# Designing a minibinder against a Hyphomicrobiales phasin

The target is a phasin from Hyphomicrobiales, and the sequence used here may cover just one domain of the protein.

Target sequence: MAEINPSAENIREMLTEALARLRKANEEYFELLERGLSSSPLPIADQAKQFCSFMQRNASATFDFGDKLVQARDVQDALKLQSEFFQGQMQALTDQARSMGESAMKAATGAFTPKN

The site is an extended, mostly helical surface, rich in aliphatic and aromatic side chains, with charged residues and a short loop among them. The binder is an 88-residue miniprotein that meets it with its second and third helices.

Starting design: MSDFSELEDEAIELLKKLDDSDLSESEFPFLFQFTIIFVLTVFVAFLFSGDSSEEEIRKALDKYVDLLEKRFYRRRGIISDEIRRREE

Predicted complex (target, then binder):
């Protein structure tokens, strides 16, 4: 395992700053996307807003993971953080897919049994 | 070591898919976020391995960050134009 030196601290700072730049760009993207969805009267807009909210939470978790990964002490620490993050994201994706599938089934059921 | 090489190959493949004009609005956020994760993982692995100099890492990081920001701004422009079209 390589020793941590002043150059490594400079690299960690560069990574932290890069993550901050990307986080800002990502936040601006989703803010604009949500504004567009909020101006739409279409019924599918609720499902699209649900997806957008999930992606915002996913992005926030990704950048938080990046901040932790930059501070990892060694390779095993970094791999553990990565494994934990991927497991959490797979669970979050599964939960979101289930939620959106349930919303689609409710919509299909409503279309099959119209307004009573 | 072979694990790091595989991760680098996957990050490059994801970056290539981000350049693909066929990506839908539902696909772009997923691929972009996974690309960020892979790029960060590759750079942290390079940091601990000691195989790359600070200069090499700086150049690579600047390249990847600029590429990702350009993709964000392109997608933002598309969305902004759509919103303007609706409000007209």
């Amino acid at each position: 395992m390589a020793e941590i030196n002043p150059s490594a601290e400079n690299i960690r700072e560069m990574l932290t700053e890069a993550l901050a730049r990307l986080r800002k760009a990502n936040e601006e993207y989703f803010e604009l996307l949500e504004r567009g969805l909020s101006s739409s009267p279409l019924p599918i807009a609720d499902q699209a807003k649900q997806f957008c909210s999930f992606m915002q939470r996913n992005a926030s978790a990704t950048f938080d993971f990046g901040d932790k990964l930059v501070q990892a002490r060694d390779v095993q620490d970094a791999l553990k953080l990565q494994s934990e993050f991927f497991q959490g994201q797979m669970q979050a994706l599964t939960d979101q897919a289930r939620s959106m599938g349930e919303s689609a089934m409710k919509a299909a059921t409503g279309a099959f049994t119209p307004k009573n | 070591m072979s694990d790091f090489s595989e991760l680098e190959d996957e990050a490059i493949e994801l970056l290539k898919k981000l350049d693909d004009s066929d990506l839908s609005e539902s696909e772009f956020p997923f691929l972009f976020q996974f690309t960020i994760i892979f790029v960060l993982t590759v750079f942290v692995a390079f940091l601990f391995s000691g195989d790359s100099s600070e200069e090499e890492i700086r150049k690579a990081l600047d390249k990847y960050v600029d590429l990702l920001e350009k993709r964000f701004y392109r997608r933002r422009g598309i969305i902004s134009d759509e919103i303007r079209r609706r409000e007209e």

All structures and binding changes described here are computational predictions, not experimental observations. Each design makes one edit to the baseline, meaning the best sequence so far, and is compared with it.

## 1. Pro29Asn

Pro29Asn, in the binder's second helix, ranks far higher than the starting design. The proline rests against the target's Phe30 and Met55. Asparagine keeps these contacts and also reaches the target's Tyr29, forming a hydrogen bond with it. Further along the helix, binder Leu40 gains target Gly66 and Leu69, and binder Phe48 gains target Ala78.

The edit supplies a polar side chain and restores the backbone NH that proline lacks, and either could help the helix settle into place. This design becomes the baseline.

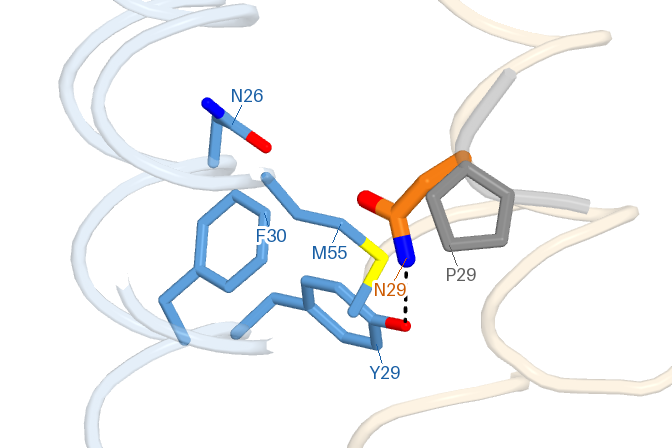
Pro29Asn beside target Tyr29, Phe30 and Met55, with the old side chain in gray, the new one in orange and target residues in blue. These views use one predicted model apiece and draw its polar contacts as dashes; the text counts only contacts that most of the models share.

## 2. Glu25Asp

Glu25Asp, also in the second helix, is predicted to be neutral. The shorter acid still touches target Leu33 but loses glutamate's hydrogen bond to target Tyr29. Binder Asn29 also lets go of the target's Tyr29 and Phe30. Since the ranking barely moves, hydrogen bonds to this tyrosine seem dispensable and may not be the main source of the gain in design 1. The baseline keeps Glu25.

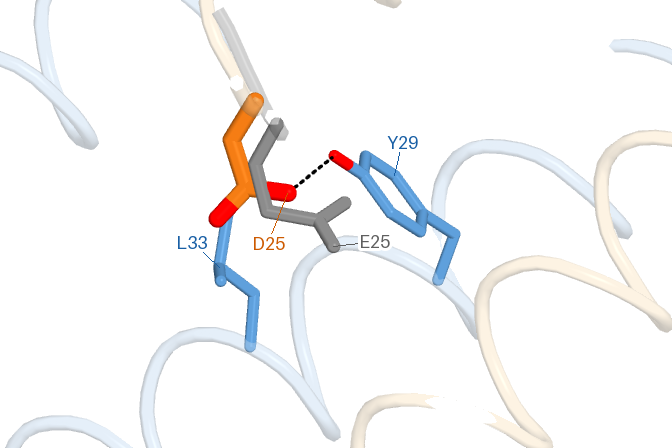
Glu25Asp with target Tyr29 and Leu33.

## 3. Leu61Ile

With Leu61Ile, in the binder's third helix, the design ranks about level with the baseline. Leucine lies against target Met14, Leu15 and Ala18. Isoleucine retains the methionine and leucine but misses Ala18, while binder Glu54 picks up a hydrogen bond to target Ser7. This nonpolar patch apparently accepts a different shape of similar size. Leu61 stays.

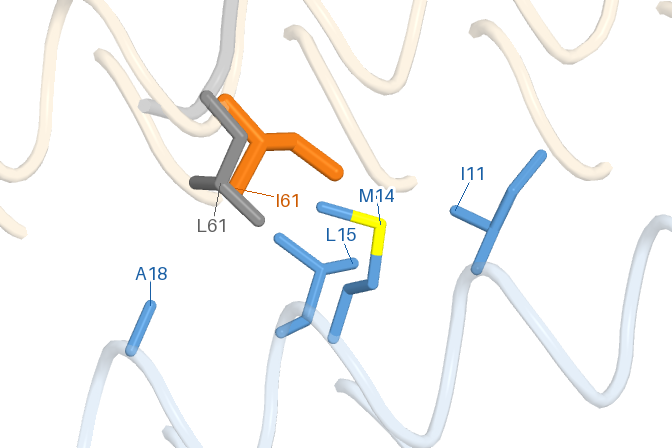
Leu61Ile among target Ile11, Met14, Leu15 and Ala18.

## 4. Ile36Arg

Ile36Arg is predicted to impair binding severely. Isoleucine, midway along the binder's second helix, sits against the ring of target Phe63. With arginine, the complex cannot be modelled reliably, so its new contacts are unknown. A long, charged side chain is probably hard to accommodate in such hydrophobic surroundings. The baseline is unchanged.

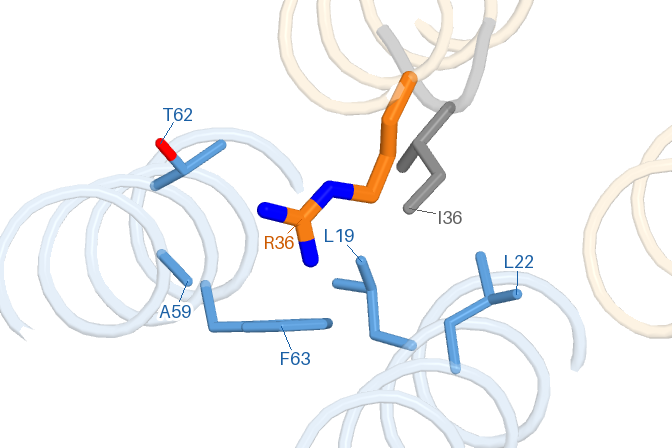
Ile36Arg with target Leu19, Leu22, Thr62 and Phe63.

## 5. Glu54Arg

Reversing a charge in the binder's third helix with Glu54Arg ranks much lower. Glutamate is hydrogen-bonded to target Asn10, whereas arginine finds no consistent partner on the target. Binder Leu40 also loses target Gly66 and Leu69. These changes away from the edit suggest that the cost goes beyond the hydrogen bond and involves how the binder sits. Glu54 is retained.

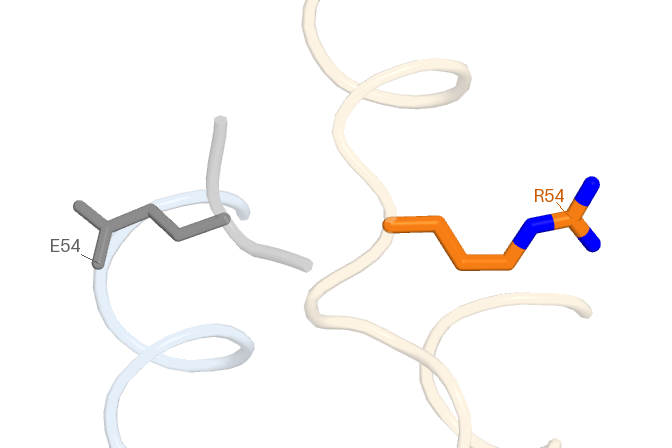
Glu54Arg, with the old binder overlaid on the new pose and no target residue near enough to be drawn.

## 6. Glu87Arg

Glu87Arg, near the binder's C-terminus, leaves the ranking essentially unchanged. Glutamate's salt bridge with target Arg35 disappears, and the new arginine only grazes target Ser39. An ion pair at the rim of an interface competes with water, which may be why this one is so cheap to lose. The edit is not carried forward.

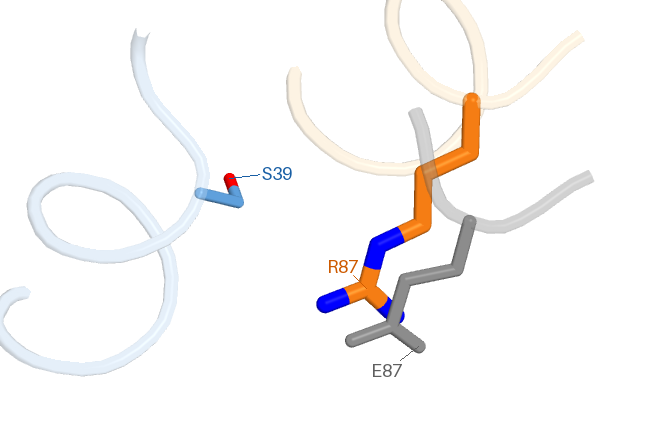
Glu87Arg near target Ser39, with the old binder overlaid on the new pose.

## 7. Phe48Pro

Phe48Pro is predicted to be strongly deleterious. The phenylalanine, toward the end of the binder's second helix, covers the target's Ala72, Arg73 and Asp74 loop along with Val75 and Ala78. Proline makes no lasting contact there, and neighbouring binder Leu47 loses target Ala8 and Arg12. Proline both reaches less far and tends to distort helices, and this design cannot separate the two effects. Phe48 remains in the baseline.

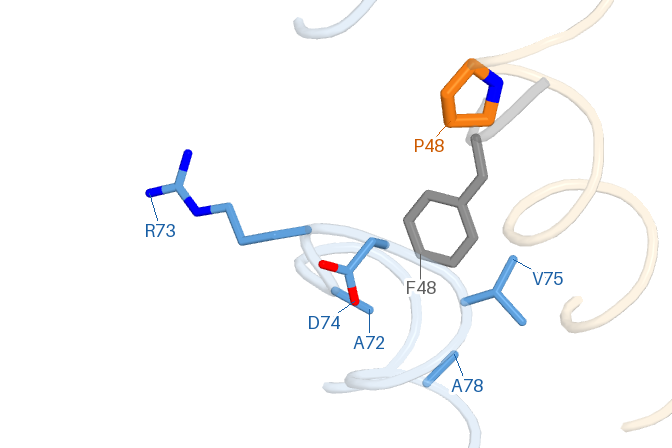
Phe48Pro beside target Ala72, Arg73, Asp74, Val75 and Ala78.

## 8. Leu47Gln

One position earlier in the binder, Leu47Gln ranks worse than the baseline. Leucine nestles against target Ala8, Ile11 and Arg12. Glutamine only brushes these residues and target Val70, and binder Phe48 slips off target Ala78. A polar amide seems a poor substitute in a spot that offers mostly hydrocarbon surface. The baseline keeps Leu47.

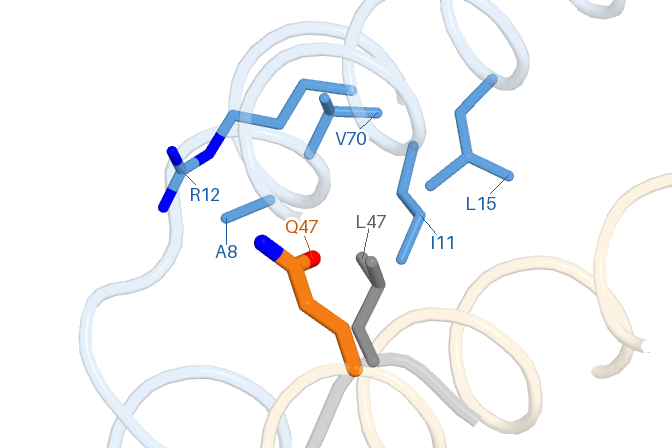
Leu47Gln among target Ala8, Ile11, Arg12 and Val70.

## 9. Phe43His

Phe43His, in the binder's second helix, ranks far lower. The phenyl ring lies against target Leu15, and with histidine no dependable binding arrangement emerges. Histidine is aromatic too, but it is smaller and its ring nitrogens need hydrogen-bond partners that a leucine side chain cannot offer. Hydrophobicity is therefore likely to matter here, and Phe43 is kept.

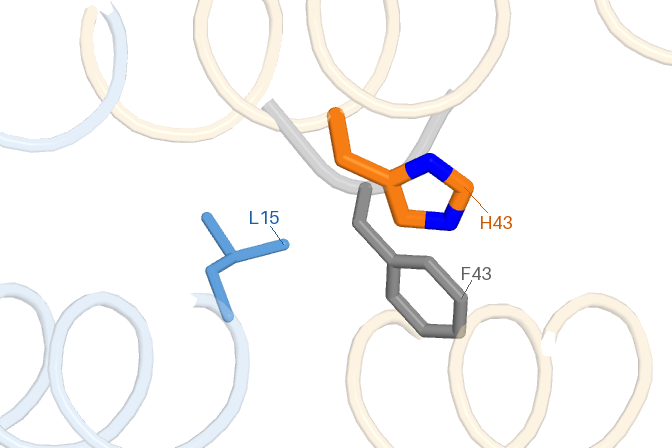
Phe43His next to target Leu15.

## 10. Gln33Tyr

Gln33Tyr is predicted to impair binding. From the binder's second helix, glutamine touches target Asn58, Ala59 and Thr62, making a hydrogen bond to the threonine. Tyrosine stays against Ala59 and Thr62 but leaves Asn58 and hydrogen-bonds to target Asn26 instead. Binder Asn29 also loses target Phe30, and binder Phe48 loses target Ala78. The rigid ring may fit less easily than a flexible amide, despite its new bond. Gln33 stays.

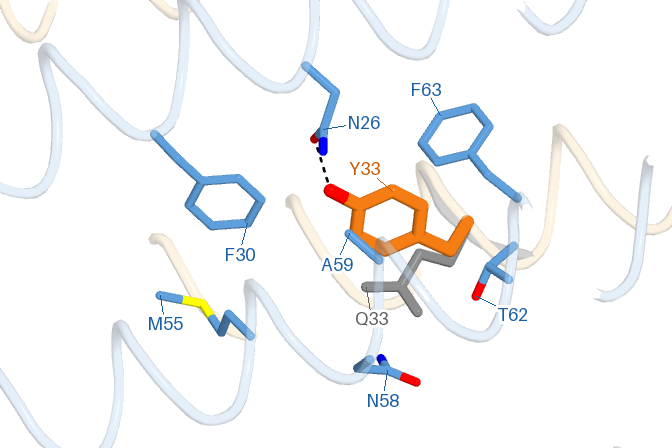
Gln33Tyr with target Asn26, Asn58, Ala59 and Thr62.

## 11. Arg76Phe

In the binder's third helix, Arg76Phe ranks much worse. Arginine forms a salt bridge with target Glu28 and lies along target Tyr29 and Leu32. Phenylalanine keeps only Leu32, and elsewhere binder Ile79 loses target Leu33 and binder Phe48 loses target Ala78. Arginine seems to suit this mixed surface because it combines a long aliphatic stem with a charged tip, so it offers packing as well as an ion pair. The baseline retains it.

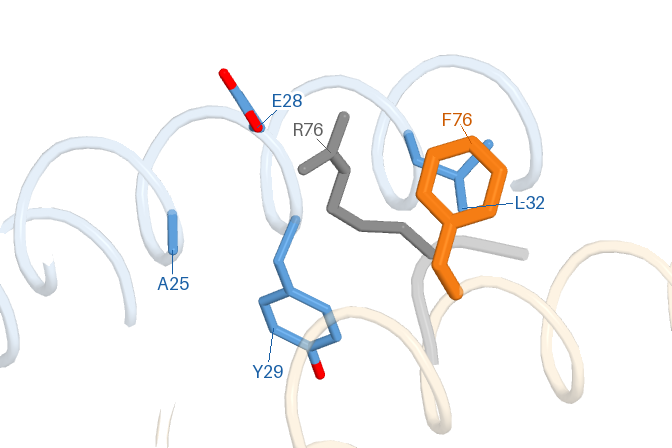
Arg76Phe with target Glu28, Tyr29 and Leu32.

## 12. Asn29Ile

Asn29Ile is predicted to be highly deleterious. Isoleucine touches the same target residues as asparagine, namely Tyr29, Phe30 and Met55, but cannot hydrogen-bond to the tyrosine. Binder Gln33 also loses its bond to target Thr62, and binder Phe48 loses target Ala78.

Design 2 gives up the tyrosine bond at no evident cost, so that loss alone is an unlikely explanation. A nonpolar side chain that branches close to the backbone may simply fit poorly here. The baseline keeps Asn29.

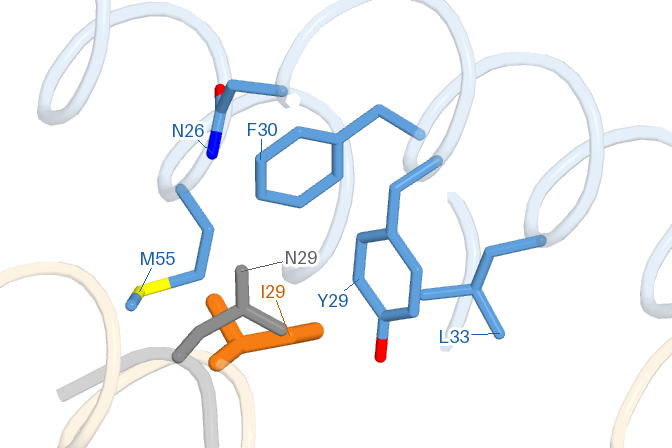
Asn29Ile among target Tyr29, Phe30 and Met55.

## 13. Asp66Thr

The design carrying Asp66Thr ranks about the same as the baseline. In the baseline, this aspartate in the binder's third helix makes only glancing contact with target Arg21, and threonine does likewise. The negative charge appears to contribute little at this position. Asp66 is left in place.

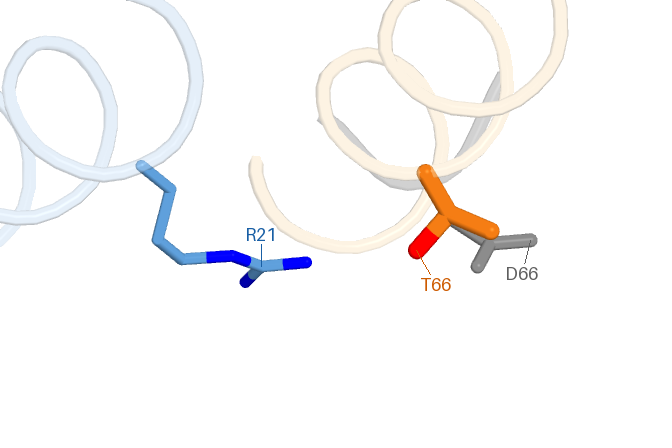
Asp66Thr near target Arg21.

## 14. Leu47Trp

Leu47Trp ranks far below the baseline. Tryptophan keeps leucine's contacts with target Ala8, Ile11 and Arg12 and adds target Leu15, while binder Glu54 gains a hydrogen bond to target Ser7. However, binder Leu40 loses target Gly66, and binder Asn29 parts from target Tyr29. The bulky indole may wedge the helix out of position, so that extra local contact comes at the expense of the overall fit. Leu47 stays.

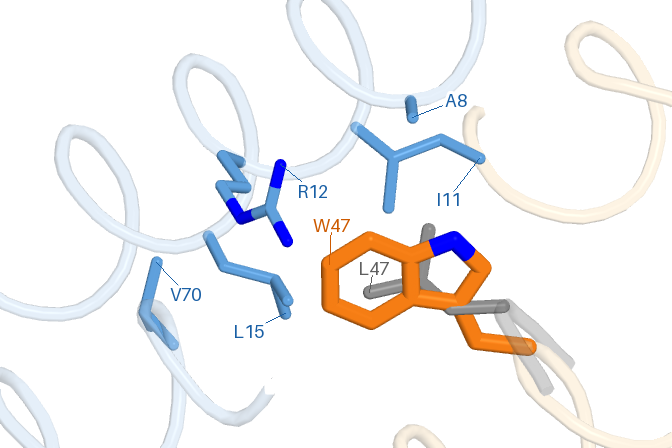
Leu47Trp among target Ala8, Ile11, Arg12 and Leu15.

## 15. Asn29His

Asn29His is predicted to improve binding. Histidine gives up asparagine's contact with target Tyr29, keeps target Phe30 and Met55, and adds target Ala59. It forms hydrogen bonds with the target's Asn58 and the backbone of Met55. Next door, binder Phe30 gains target Phe51 and Phe54.

Proline and isoleucine both fare much worse than asparagine here, which suggests that the position favors a side chain capable of hydrogen bonding. Histidine adds a flat ring for packing and perhaps finds better partners. This design becomes the baseline.

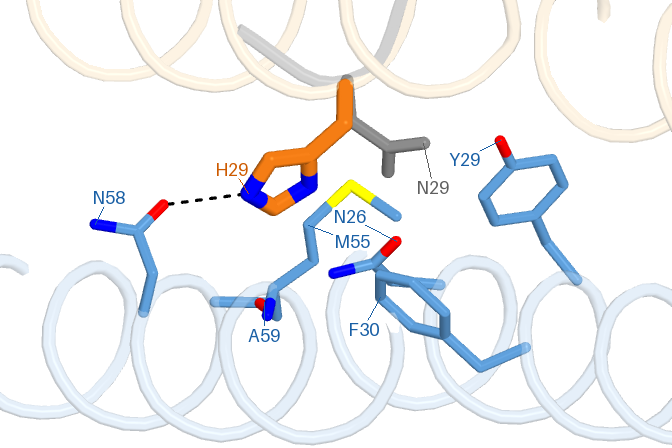
Asn29His with target Tyr29, Phe30, Met55, Asn58 and Ala59.

## 16. Leu47Met

Against the new baseline, Leu47Met is predicted to be neutral. Methionine preserves leucine's contacts with target Ala8, Ile11 and Arg12, although binder Phe48 loses target Ala78. Taken with the glutamine and tryptophan designs, this points to a preference for a medium-sized nonpolar side chain. The edit is not adopted.

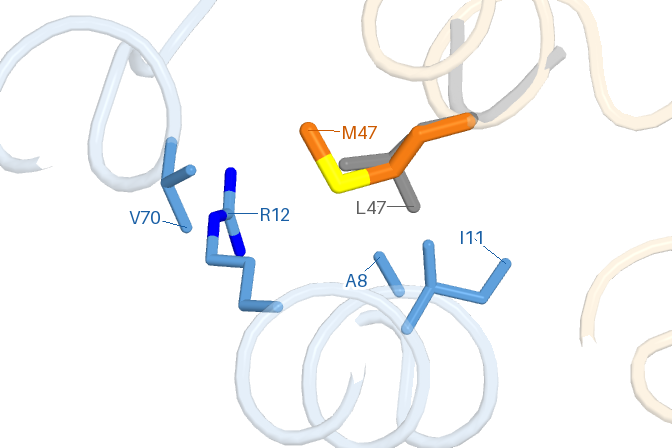
Leu47Met with target Ala8, Ile11 and Arg12.

## 17. Phe48Leu

Phe48Leu ranks on a par with the baseline. Leucine holds on to target Arg73, Asp74 and Val75 but falls short of Ala72 and Ala78, and binder Glu54 gains a hydrogen bond to target Ser7. An aromatic ring thus seems unnecessary. Unlike proline, leucine both suits a helix and reaches the target loop, which may be enough. The baseline keeps Phe48.

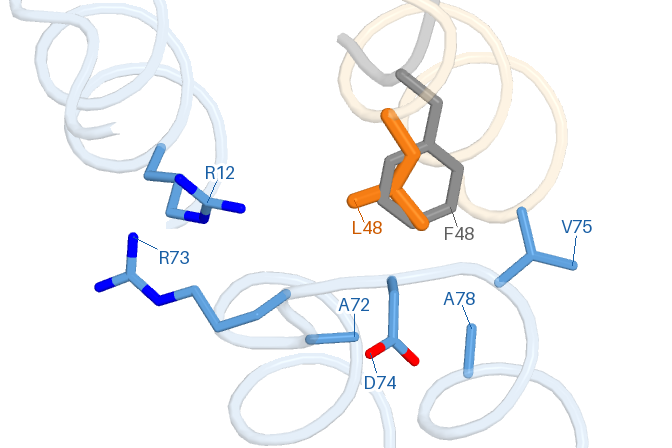
Phe48Leu beside target Ala72, Arg73, Asp74, Val75 and Ala78.

## 18. Ser26Gly

Ser26Gly, early in the binder's second helix, is predicted to have little effect on binding. Serine sits against target Phe51, while glycine only skims Phe51 and Met55. Binder Ile37 also loses target Phe65. The small serine side chain probably adds little to the interface, and the baseline stands.

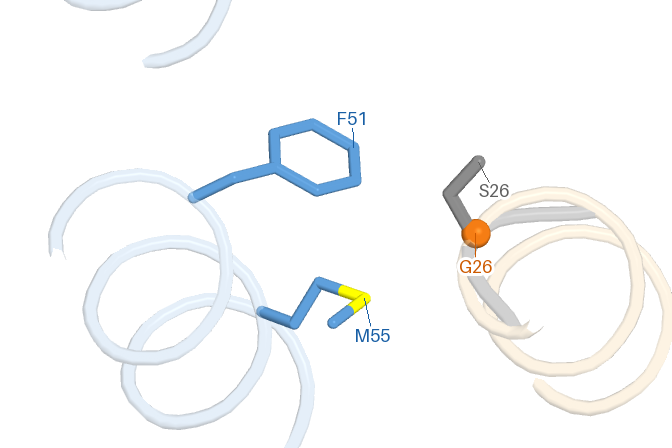
Ser26Gly near target Phe51 and Met55.

## The resulting binder

The best overall is design 15, which ranks far higher than the starting design and has a confidently predicted interface. Its only net edit is Pro29His, reached by way of asparagine.

Final sequence: MSDFSELEDEAIELLKKLDDSDLSESEFHFLFQFTIIFVLTVFVAFLFSGDSSEEEIRKALDKYVDLLEKRFYRRRGIISDEIRRREE

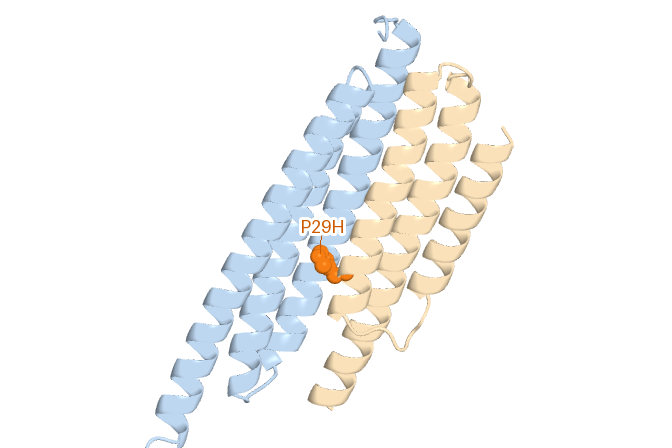
The whole final complex, with the target in pale blue, the binder in pale orange and the Pro29His side chain as orange spheres.

## What this target wants from a binder

The predictions favor a hydrophobic face along the binder's second helix. Ile36 meets target Phe63, Phe43 meets target Leu15, Leu47 lies by target Ile11, and Phe48 covers the target's loop and Val75. Position 47 does best with leucine or methionine, and position 48 accepts phenylalanine or leucine. On the third helix, leucine or isoleucine serves at position 61. Other modelled contacts, including those of binder Ile37, Leu40, Phe72 and Ile79, are not tested by any edit.

Polar side chains are favored at specific places. The predicted gains all come from binder position 29, where histidine packs against target Phe30 and Met55 while hydrogen-bonding to Asn58 and the Met55 backbone. Binder Gln33 by target Thr62, Glu54 by target Asn10 and Arg76 by target Glu28 each outrank the replacement tried. Binder positions 25, 26, 66 and 87 tolerate their edits, so a modelled hydrogen bond or salt bridge does not by itself mark a residue as important.

The predictions disfavor charged or polar replacements on the hydrophobic face (Arg36, His43 and Gln47 in the binder), proline at 29 or 48, and isoleucine at 29. They also weigh against bulky rings at 33 and 47, a charge reversal at 54, and trading the arginine at 76 for phenylalanine.